Scientist: The surface this nanobody covers is mostly helical, with hydrophobic side chains among charged ones and a loop alongside. It belongs to a DUF7674 domain-containing protein from Planctomycetia.

The target sequence is: MSAGREEFLSRLAANFPDVVAGFGPYSAGLLHCEVGDFRQATERAMDNGRLWEAERHFRLVAELLAVAGPELRNALEISYLEDLALGEFTPRGTEPCGSGCHGN

The starting nanobody, numbered sequentially rather than by an antibody scheme, is: QVQLVESGGGLVQAGGSLRLSCGASGTTDGIFLVGWYRQASGKQRELVASIGISGGTRYADSVKGRFTISRDNAKNTVYLQMNSLKPEDTAVYYCKAFQILGWRLVDYWGQGTQVTVSS

Here is the predicted structure of the unmutated complex.
Amino acid sequence: MSAGREEFLSRLAANFPDVVAGFGPYSAGLLHCEVGDFRQATERAMDNGRLWEAERHFRLVAELLAVAGPELRNALEISYLEDLALGEFTPRGTEPCGSGCHGN
Amino acid sequence: QVQLVESGGGLVQAGGSLRLSCGASGTTDGIFLVGWYRQASGKQRELVASIGISGGTRYADSVKGRFTISRDNAKNTVYLQMNSLKPEDTAVYYCKAFQILGWRLVDYWGQGTQVTVSS
Repeated sequence: MSAGREEFLSRLAANFPDVVAGFGPYSAGLLHCEVGDFRQATERAMDNGRLWEAERHFRLVAELLAVAGPELRNALEISYLEDLALGEFTPRGTEPCGSGCHGN
Repeated sequence: QVQLVESGGGLVQAGGSLRLSCGASGTTDGIFLVGWYRQASGKQRELVASIGISGGTRYADSVKGRFTISRDNAKNTVYLQMNSLKPEDTAVYYCKAFQILGWRLVDYWGQGTQVTVSS
């Protein structure tokens, strides 16, 4: 059985409950927004020098990608990996998720 | 380890076309994004176009409708088709690849290829 939104949220809550608690008020139910909020938590960890925490985030993403169904894979590739990579050169992490979520 | 090699640059008249290639070799598993960047003399390097592992593309506003990024997975090559070239497109063009390797995010740059558009 491939992993979807429910598995993503379950594993995120189990491993990083503070990340889930910090989701934006309009992210619930919008997978790309929820994944984007996770990416922003990773960006904050990196910006604050908590590289071991960012490493744990990356490990979860890699594990999920190994089993992800199409919708979760798309969200992780676009709203996590690509946006993280592009944010280094085009800083997008300062905009609210509700104004610019992918796929919604 | 990934090595990126750009090719296809050159001198072209305004209104003309060029096709850049970015060939990747080495351990390419985990590459999830390839982007073309350019740097004009005296300016900062800027993103021109990118293509993700699922085929999604992004373009800078200055090149939308004129440039097309594409990928040939069998050849491990990403292309930038540049049409309707303007003198303002003159720059060194670089490809960049992003790879997730285990739990690490790493990136690689090519050495660049010069594009010169004469009026």

Colleague: All structures and effects on binding here are a model's estimates, not measurements. Each variant is compared with the parent, the best design so far.

Scientist: Binder Asp107, in CDR3, lies near the like charge of target Glu88. How should Asp107Pro rank against the parent?

Colleague: Below it in predicted binding, with no reliable pose. Proline removes the possible repulsion, but may constrain the backbone in a way CDR3 tolerates poorly.

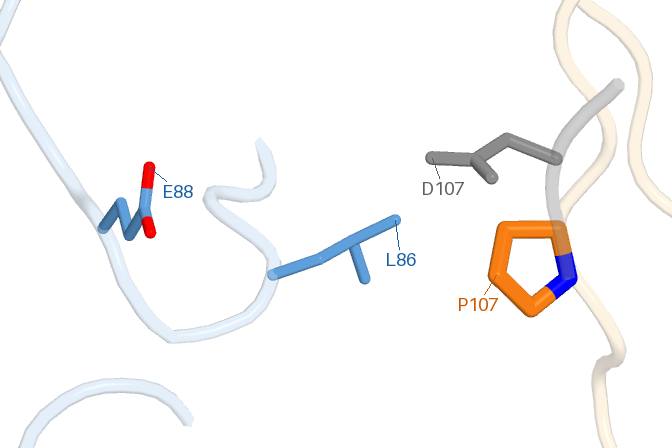
Asp107Pro near target Leu86 and Glu88, with the old side chain gray, the new one orange and target residues blue. Dashes in these pictures mark polar contacts in a single prediction; the text follows the consensus of the predictions, so the two can differ.

Scientist: Binder Leu105, also in CDR3, rests against target Leu84. Would you expect Leu105Tyr to help engagement?

Colleague: No, predicted engagement seems unaffected, so the parent stays. Tyrosine touches target Phe58, Leu84 and Ala85 and hydrogen bonds to the Ala85 backbone, while binder Leu47 picks up target Phe89. The added contacts bring no evident gain.

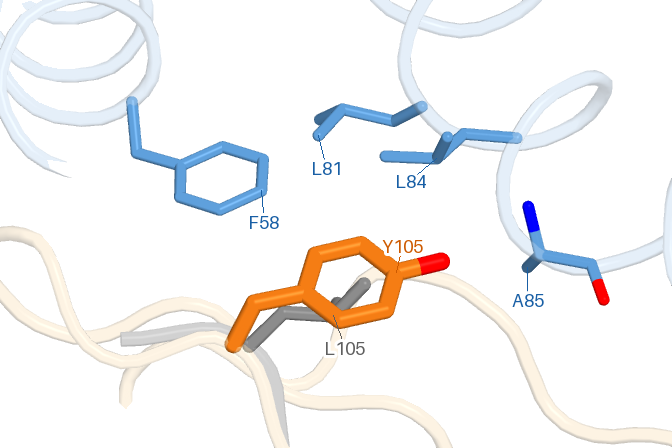
Leu105Tyr with target Phe58, Leu81, Leu84 and Ala85.

Scientist: In CDR1, Phe32 contacts target Leu81, Glu82 and Ala85, and Leu33 contacts target Glu82 and Leu86. Does Phe32Leu/Leu33Val/Leu105Thr, which also replaces the contact with target Leu84, bind more tightly or more loosely?

Colleague: More loosely, the model predicts, and it cannot place the binder with confidence. All three side chains shrink, perhaps leaving the helix poorly covered, but their effects can't be separated.

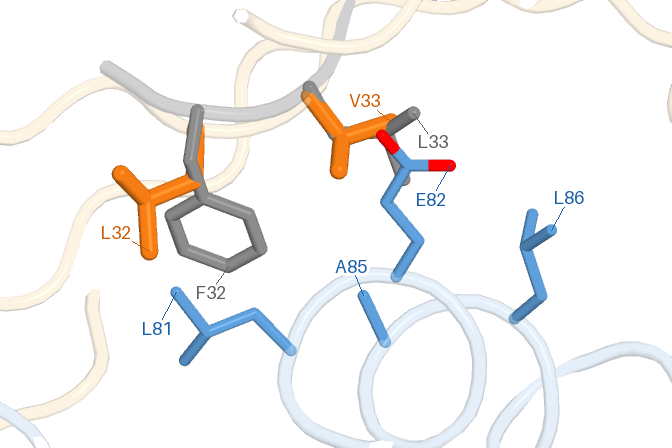
Phe32Leu and Leu33Val overlaid on the parent's pose, with target Leu81, Glu82, Ala85 and Leu86.

Scientist: In CDR3, Lys96 touches target Phe89, Phe98 touches target Ala85 and Phe89, and Asp107 is near target Glu88. Would Lys96Trp/Phe98Met/Asp107Glu strengthen the grip?

Colleague: No, the predicted grip weakens, and no dependable pose emerges. Tryptophan might crowd target Phe89, and glutamate keeps the like charge, but no single mutation can be blamed.

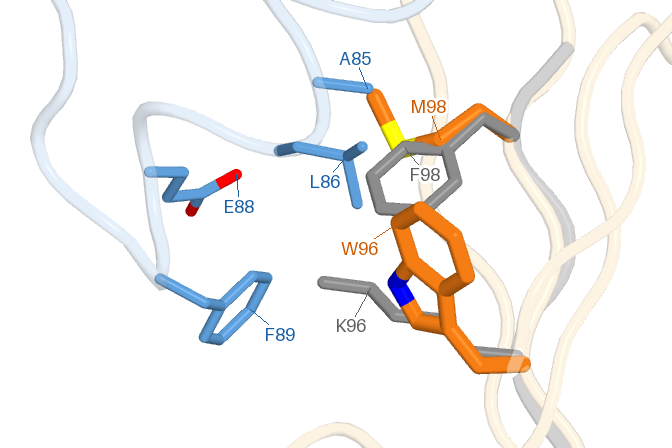
Lys96Trp and Phe98Met overlaid on the parent's pose, with target Ala85, Leu86, Glu88 and Phe89.

Scientist: In CDR2, Ser54 hydrogen bonds to target Glu77. Binder Arg58 forms salt bridges with target Glu82 and Asp83, touches Leu86 and lies near Arg92. Any benefit from changing both along with CDR1's Leu33, in Leu33Thr/Ser54Phe/Arg58Ile?

Colleague: None; it's a predicted liability, with the pose uncertain. Phenylalanine and isoleucine cannot supply those polar bonds to the acidic helix, a plausible cost, though the smaller Thr33 may contribute.

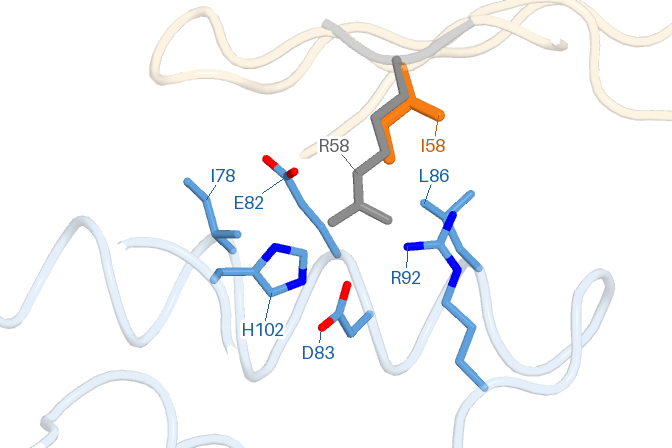
Arg58Ile overlaid on the parent's pose, with target residues including Glu82, Asp83, Leu86 and Arg92.

Scientist: Gly52 in CDR2 grazes target Glu82. In CDR3, Trp103 lies against target Glu55 and Arg59, and Leu105 against target Leu84. Would Gly52Leu/Trp103Phe/Leu105Tyr bind better or worse?

Colleague: Better, by prediction, and it becomes the parent. Leu52 packs against target Glu82, Phe103 keeps target Arg59, and Tyr105 repeats its earlier contacts. Binder Ile100 gains target Phe58, binder Arg58 trades packing on Leu86 for Glu82, and binder Ile53 leaves Glu77. Leucine may fill a gap, but it isn't isolated here, and Leu105Tyr alone was neutral.

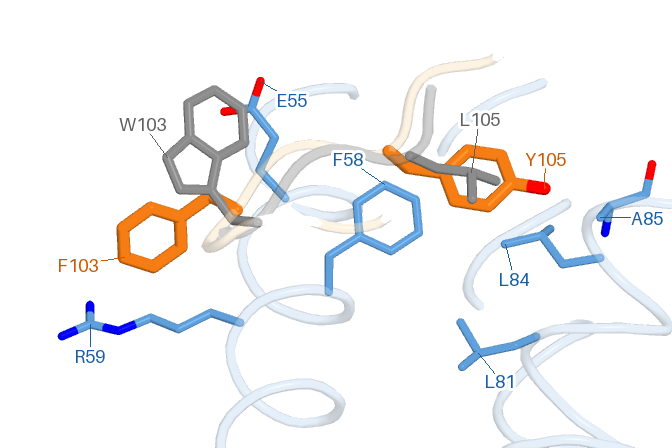
Trp103Phe and Leu105Tyr with target Glu55, Phe58, Arg59, Leu81, Leu84 and Ala85.

Scientist: Binder Tyr59, in CDR2, has no consistent contact with the target. Where should Tyr59Lys rank?

Colleague: Above the parent in predicted binding, so it is carried forward. Lysine makes no consistent contact either, and the interface doesn't explain the gain.

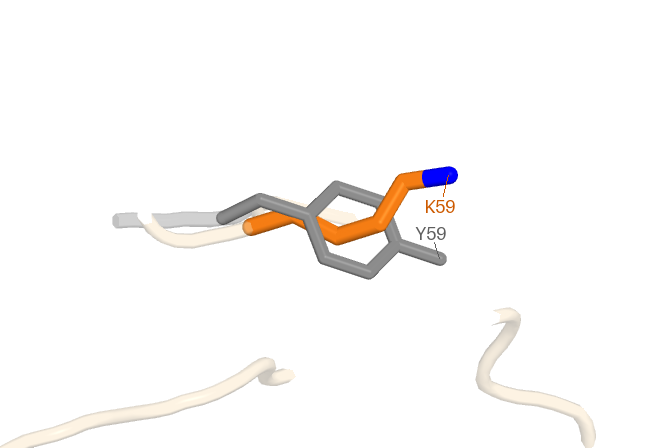
Tyr59Lys, with no target residue close enough to be drawn.

Scientist: Gly102 in CDR3 just brushes target Phe58, Arg59 and Ala62. Would you expect Gly102Asn to help?

Colleague: Yes, it should help, and it joins the parent. The asparagine has no lasting target contact, but binder Phe103 gains target Phe58 and binder Arg104 forms a salt bridge with target Glu55. Binder Ile100 loses target Val61 and Leu81. Replacing a flexible glycine may reshape the loop to its neighbours' advantage.

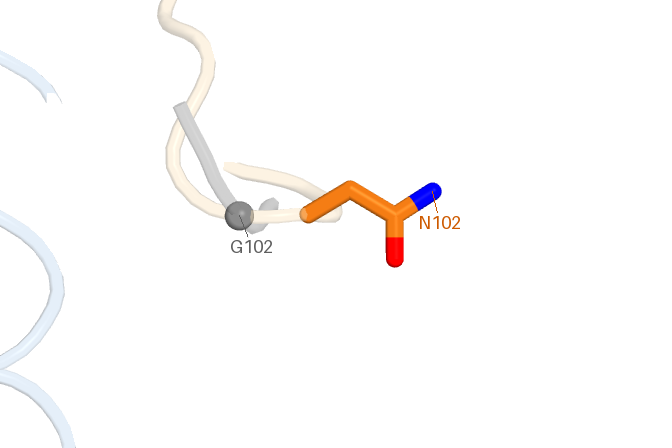
Gly102Asn, with the old binder overlaid on the new pose and no target residue close enough to be drawn.

Scientist: Binder Arg58 now packs against target Glu82 and pairs with the charges of Glu82 and Asp83. Is Arg58Asn tighter or looser?

Colleague: Far looser in the prediction. The binder takes a different pose, with Asn58 touching target Asp47 and hydrogen bonding to the backbone of Met46 and Asp47. A short, neutral side chain cannot make the salt bridges, which probably anchor the parent's orientation.

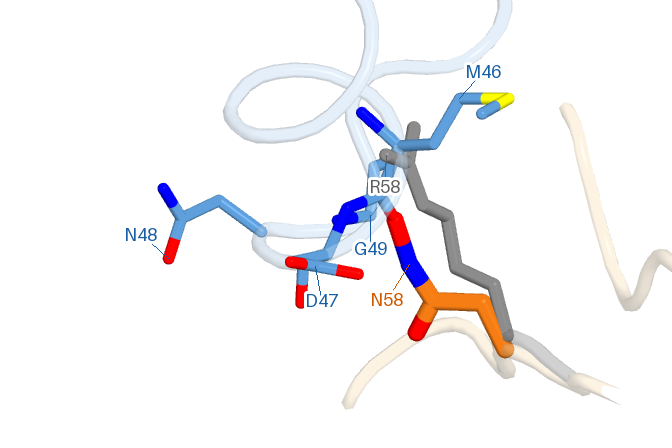
Arg58Asn, with the old binder overlaid on the new pose, beside target Met46, Asp47, Asn48 and Gly49.

Scientist: Phe98 in CDR3 now sits against target Ala85 and Leu86. Would Phe98Asp strengthen the grip?

Colleague: Yes, it strengthens predicted binding and enters the parent. Asp98 still touches target Ala85. Binder Leu33 moves from target Leu86 to Glu82 and Ala85, framework Arg45 gains target Phe89, and binder Tyr105 loses target Leu84. Aspartate finds no charged partner, so its smaller size may be what lets the surfaces settle together.

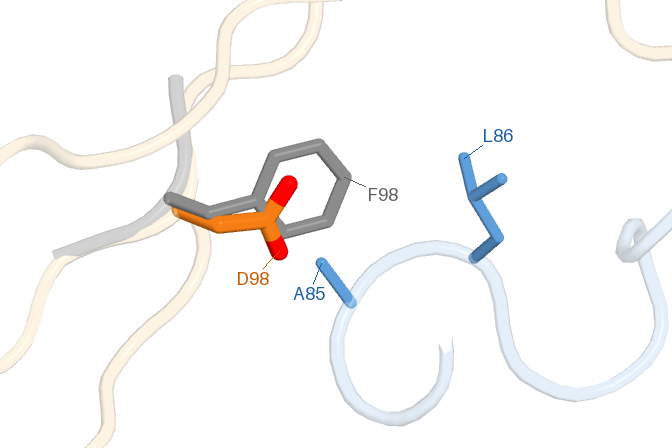
Phe98Asp with target Ala85 and Leu86.

Scientist: Binder Ser54 still hydrogen bonds to target Glu77. Any benefit from Ser54Asn?

Colleague: None; the model makes it a severe liability. Asn54 holds no steady contact, the pose shifts, and the contacts just gained by binder Leu33 and Arg45 disappear. Asparagine can donate hydrogen bonds too, so serine's short reach and geometry probably matter.

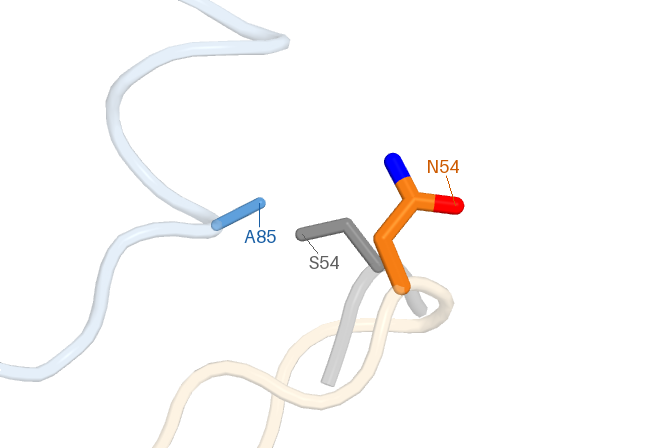
Ser54Asn, with the old binder overlaid on the new pose and target Ala85 drawn.

Scientist: Binder Phe103 covers target Glu55, Phe58 and Arg59. Would restoring the original residue, with Phe103Trp, be better or worse?

Colleague: Neither; predicted binding is about the same, and phenylalanine stays. Tryptophan keeps target Glu55 and Arg59 and exchanges Phe58 for Ala62. Either ring seems able to lie along those long side chains.

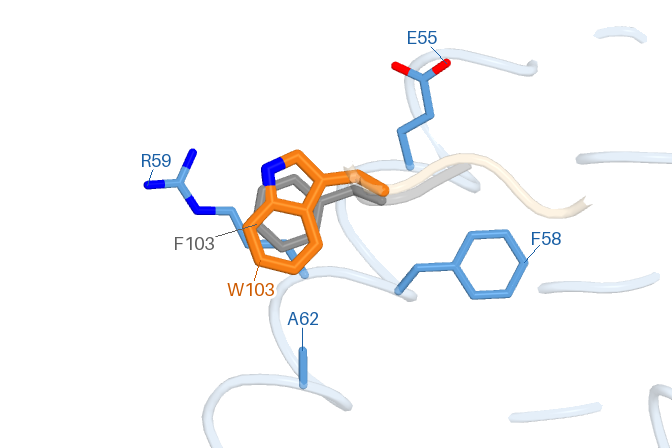
Phe103Trp with target Glu55, Phe58, Arg59 and Ala62.

Scientist: Phe32 in CDR1 packs against target Leu81 and Ala85. How should Phe32Met rank?

Colleague: Far below the parent in predicted binding, without a trustworthy pose. Methionine is hydrophobic too, which suggests that this patch favors a broad, rigid ring over a flexible chain.

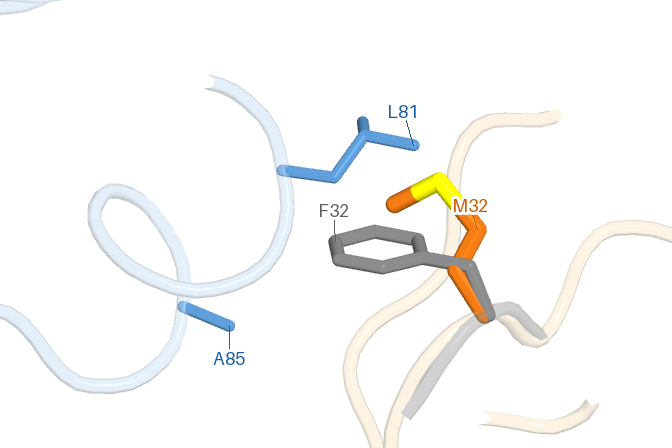
Phe32Met overlaid on the parent's pose, with target Leu81 and Ala85.

Scientist: Ser50 in CDR2 only skims target Glu82 and Leu86. Would you expect Ser50Lys to help engagement?

Colleague: No, it should hinder it badly, and the model finds no convincing pose. Despite the nearby acid, there may be too little room for a long, charged side chain.

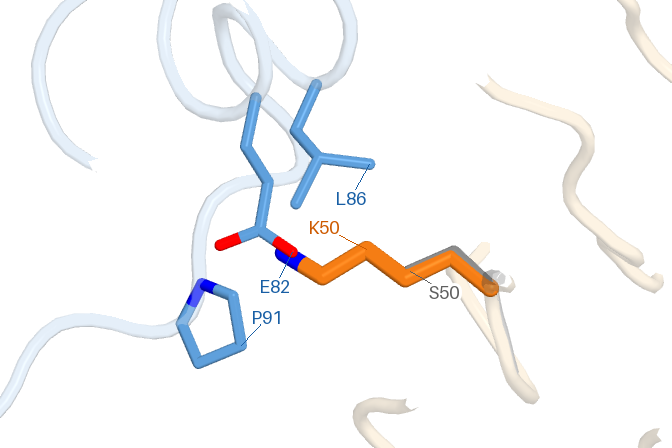
Ser50Lys overlaid on the parent's pose, with target Glu82, Leu86 and Pro91.

Scientist: Binder Leu33 touches target Glu82 and Ala85, binder Ser54 bonds to target Glu77, and binder Arg104 packs and forms a salt bridge with target Glu55. Does Leu33Ala/Ser54Arg/Arg104Tyr bind more tightly or more loosely?

Colleague: Much more loosely, as modelled. Ala33 scarcely reaches target Ala85. Arg54 forms a salt bridge with target Glu77 but presses against the like charge of Arg73. Tyr104 stays on target Glu55 with a hydrogen bond in place of the salt bridge, and binder Tyr105 regains target Leu84. Lost packing, repulsion and the lost charge pair could each contribute.

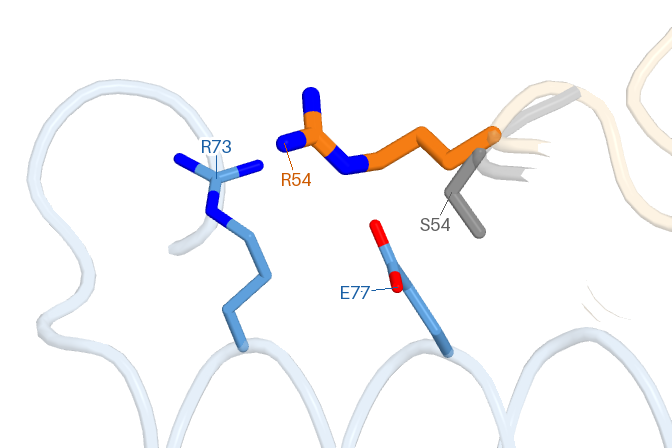
Ser54Arg with target Arg73 and Glu77.

Scientist: Would Leu33Ala alone, trimming the side chain that meets target Glu82 and Ala85, strengthen the grip?

Colleague: No, the predicted grip is far weaker and the pose is unresolved. A methyl group probably cannot fill leucine's space against the helix. This could account for the preceding result, leaving its other mutations unjudged.

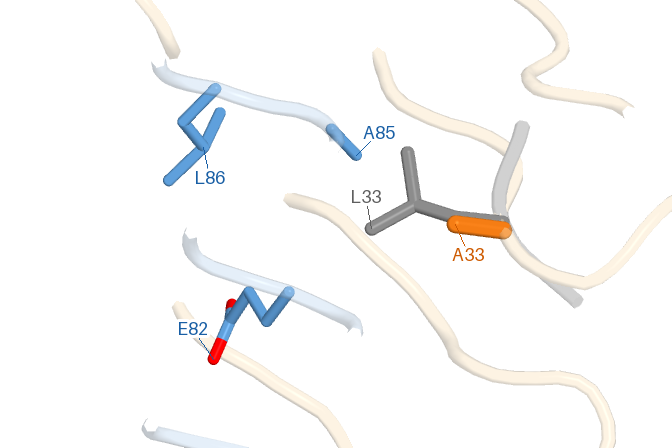
Leu33Ala with target Glu82, Ala85 and Leu86.

Scientist: Which design is best overall?

Colleague: The one carrying Gly52Leu/Tyr59Lys/Phe98Asp/Gly102Asn/Trp103Phe/Leu105Tyr. It is predicted to bind far better than the start, with a confidently modelled interface.

Its sequence is: QVQLVESGGGLVQAGGSLRLSCGASGTTDGIFLVGWYRQASGKQRELVASILISGGTRKADSVKGRFTISRDNAKNTVYLQMNSLKPEDTAVYYCKADQILNFRYVDYWGQGTQVTVSS

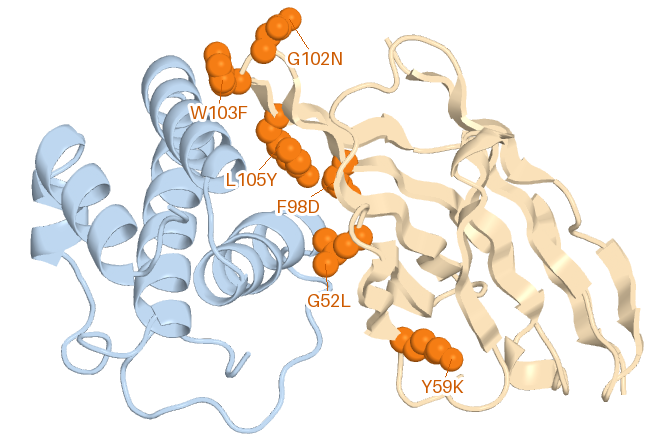
The final complex, with the target pale blue, the binder pale orange and side chains that differ from the start as orange spheres.

Scientist: So what does this target want from a binder?

Colleague: The predictions favor close packing and well-placed polar partners along the helix from target Glu77 to Leu86. That means an aromatic ring at binder position 32 over target Leu81 and Ala85, leucine's bulk at 33, serine at 54 for target Glu77, and arginine at 58 for target Glu82. Binder Leu52 also covers Glu82, though its separate contribution is unknown.

Around target Glu55, Phe58 and Arg59, the favored CDR3 presents Ile100, either phenylalanine or tryptophan at 103, Arg104 as a charge partner, and Tyr105. Framework Tyr37 and Arg45 cover target Phe89. Aspartate is preferred to phenylalanine at binder position 98, while Lys59 and Asn102 help without steady target contacts of their own.

The predictions argue against methionine at binder position 32, alanine at 33, lysine at 50, asparagine at 54 or 58, and proline at 107. They also warn against judging a mutation by its added contacts alone.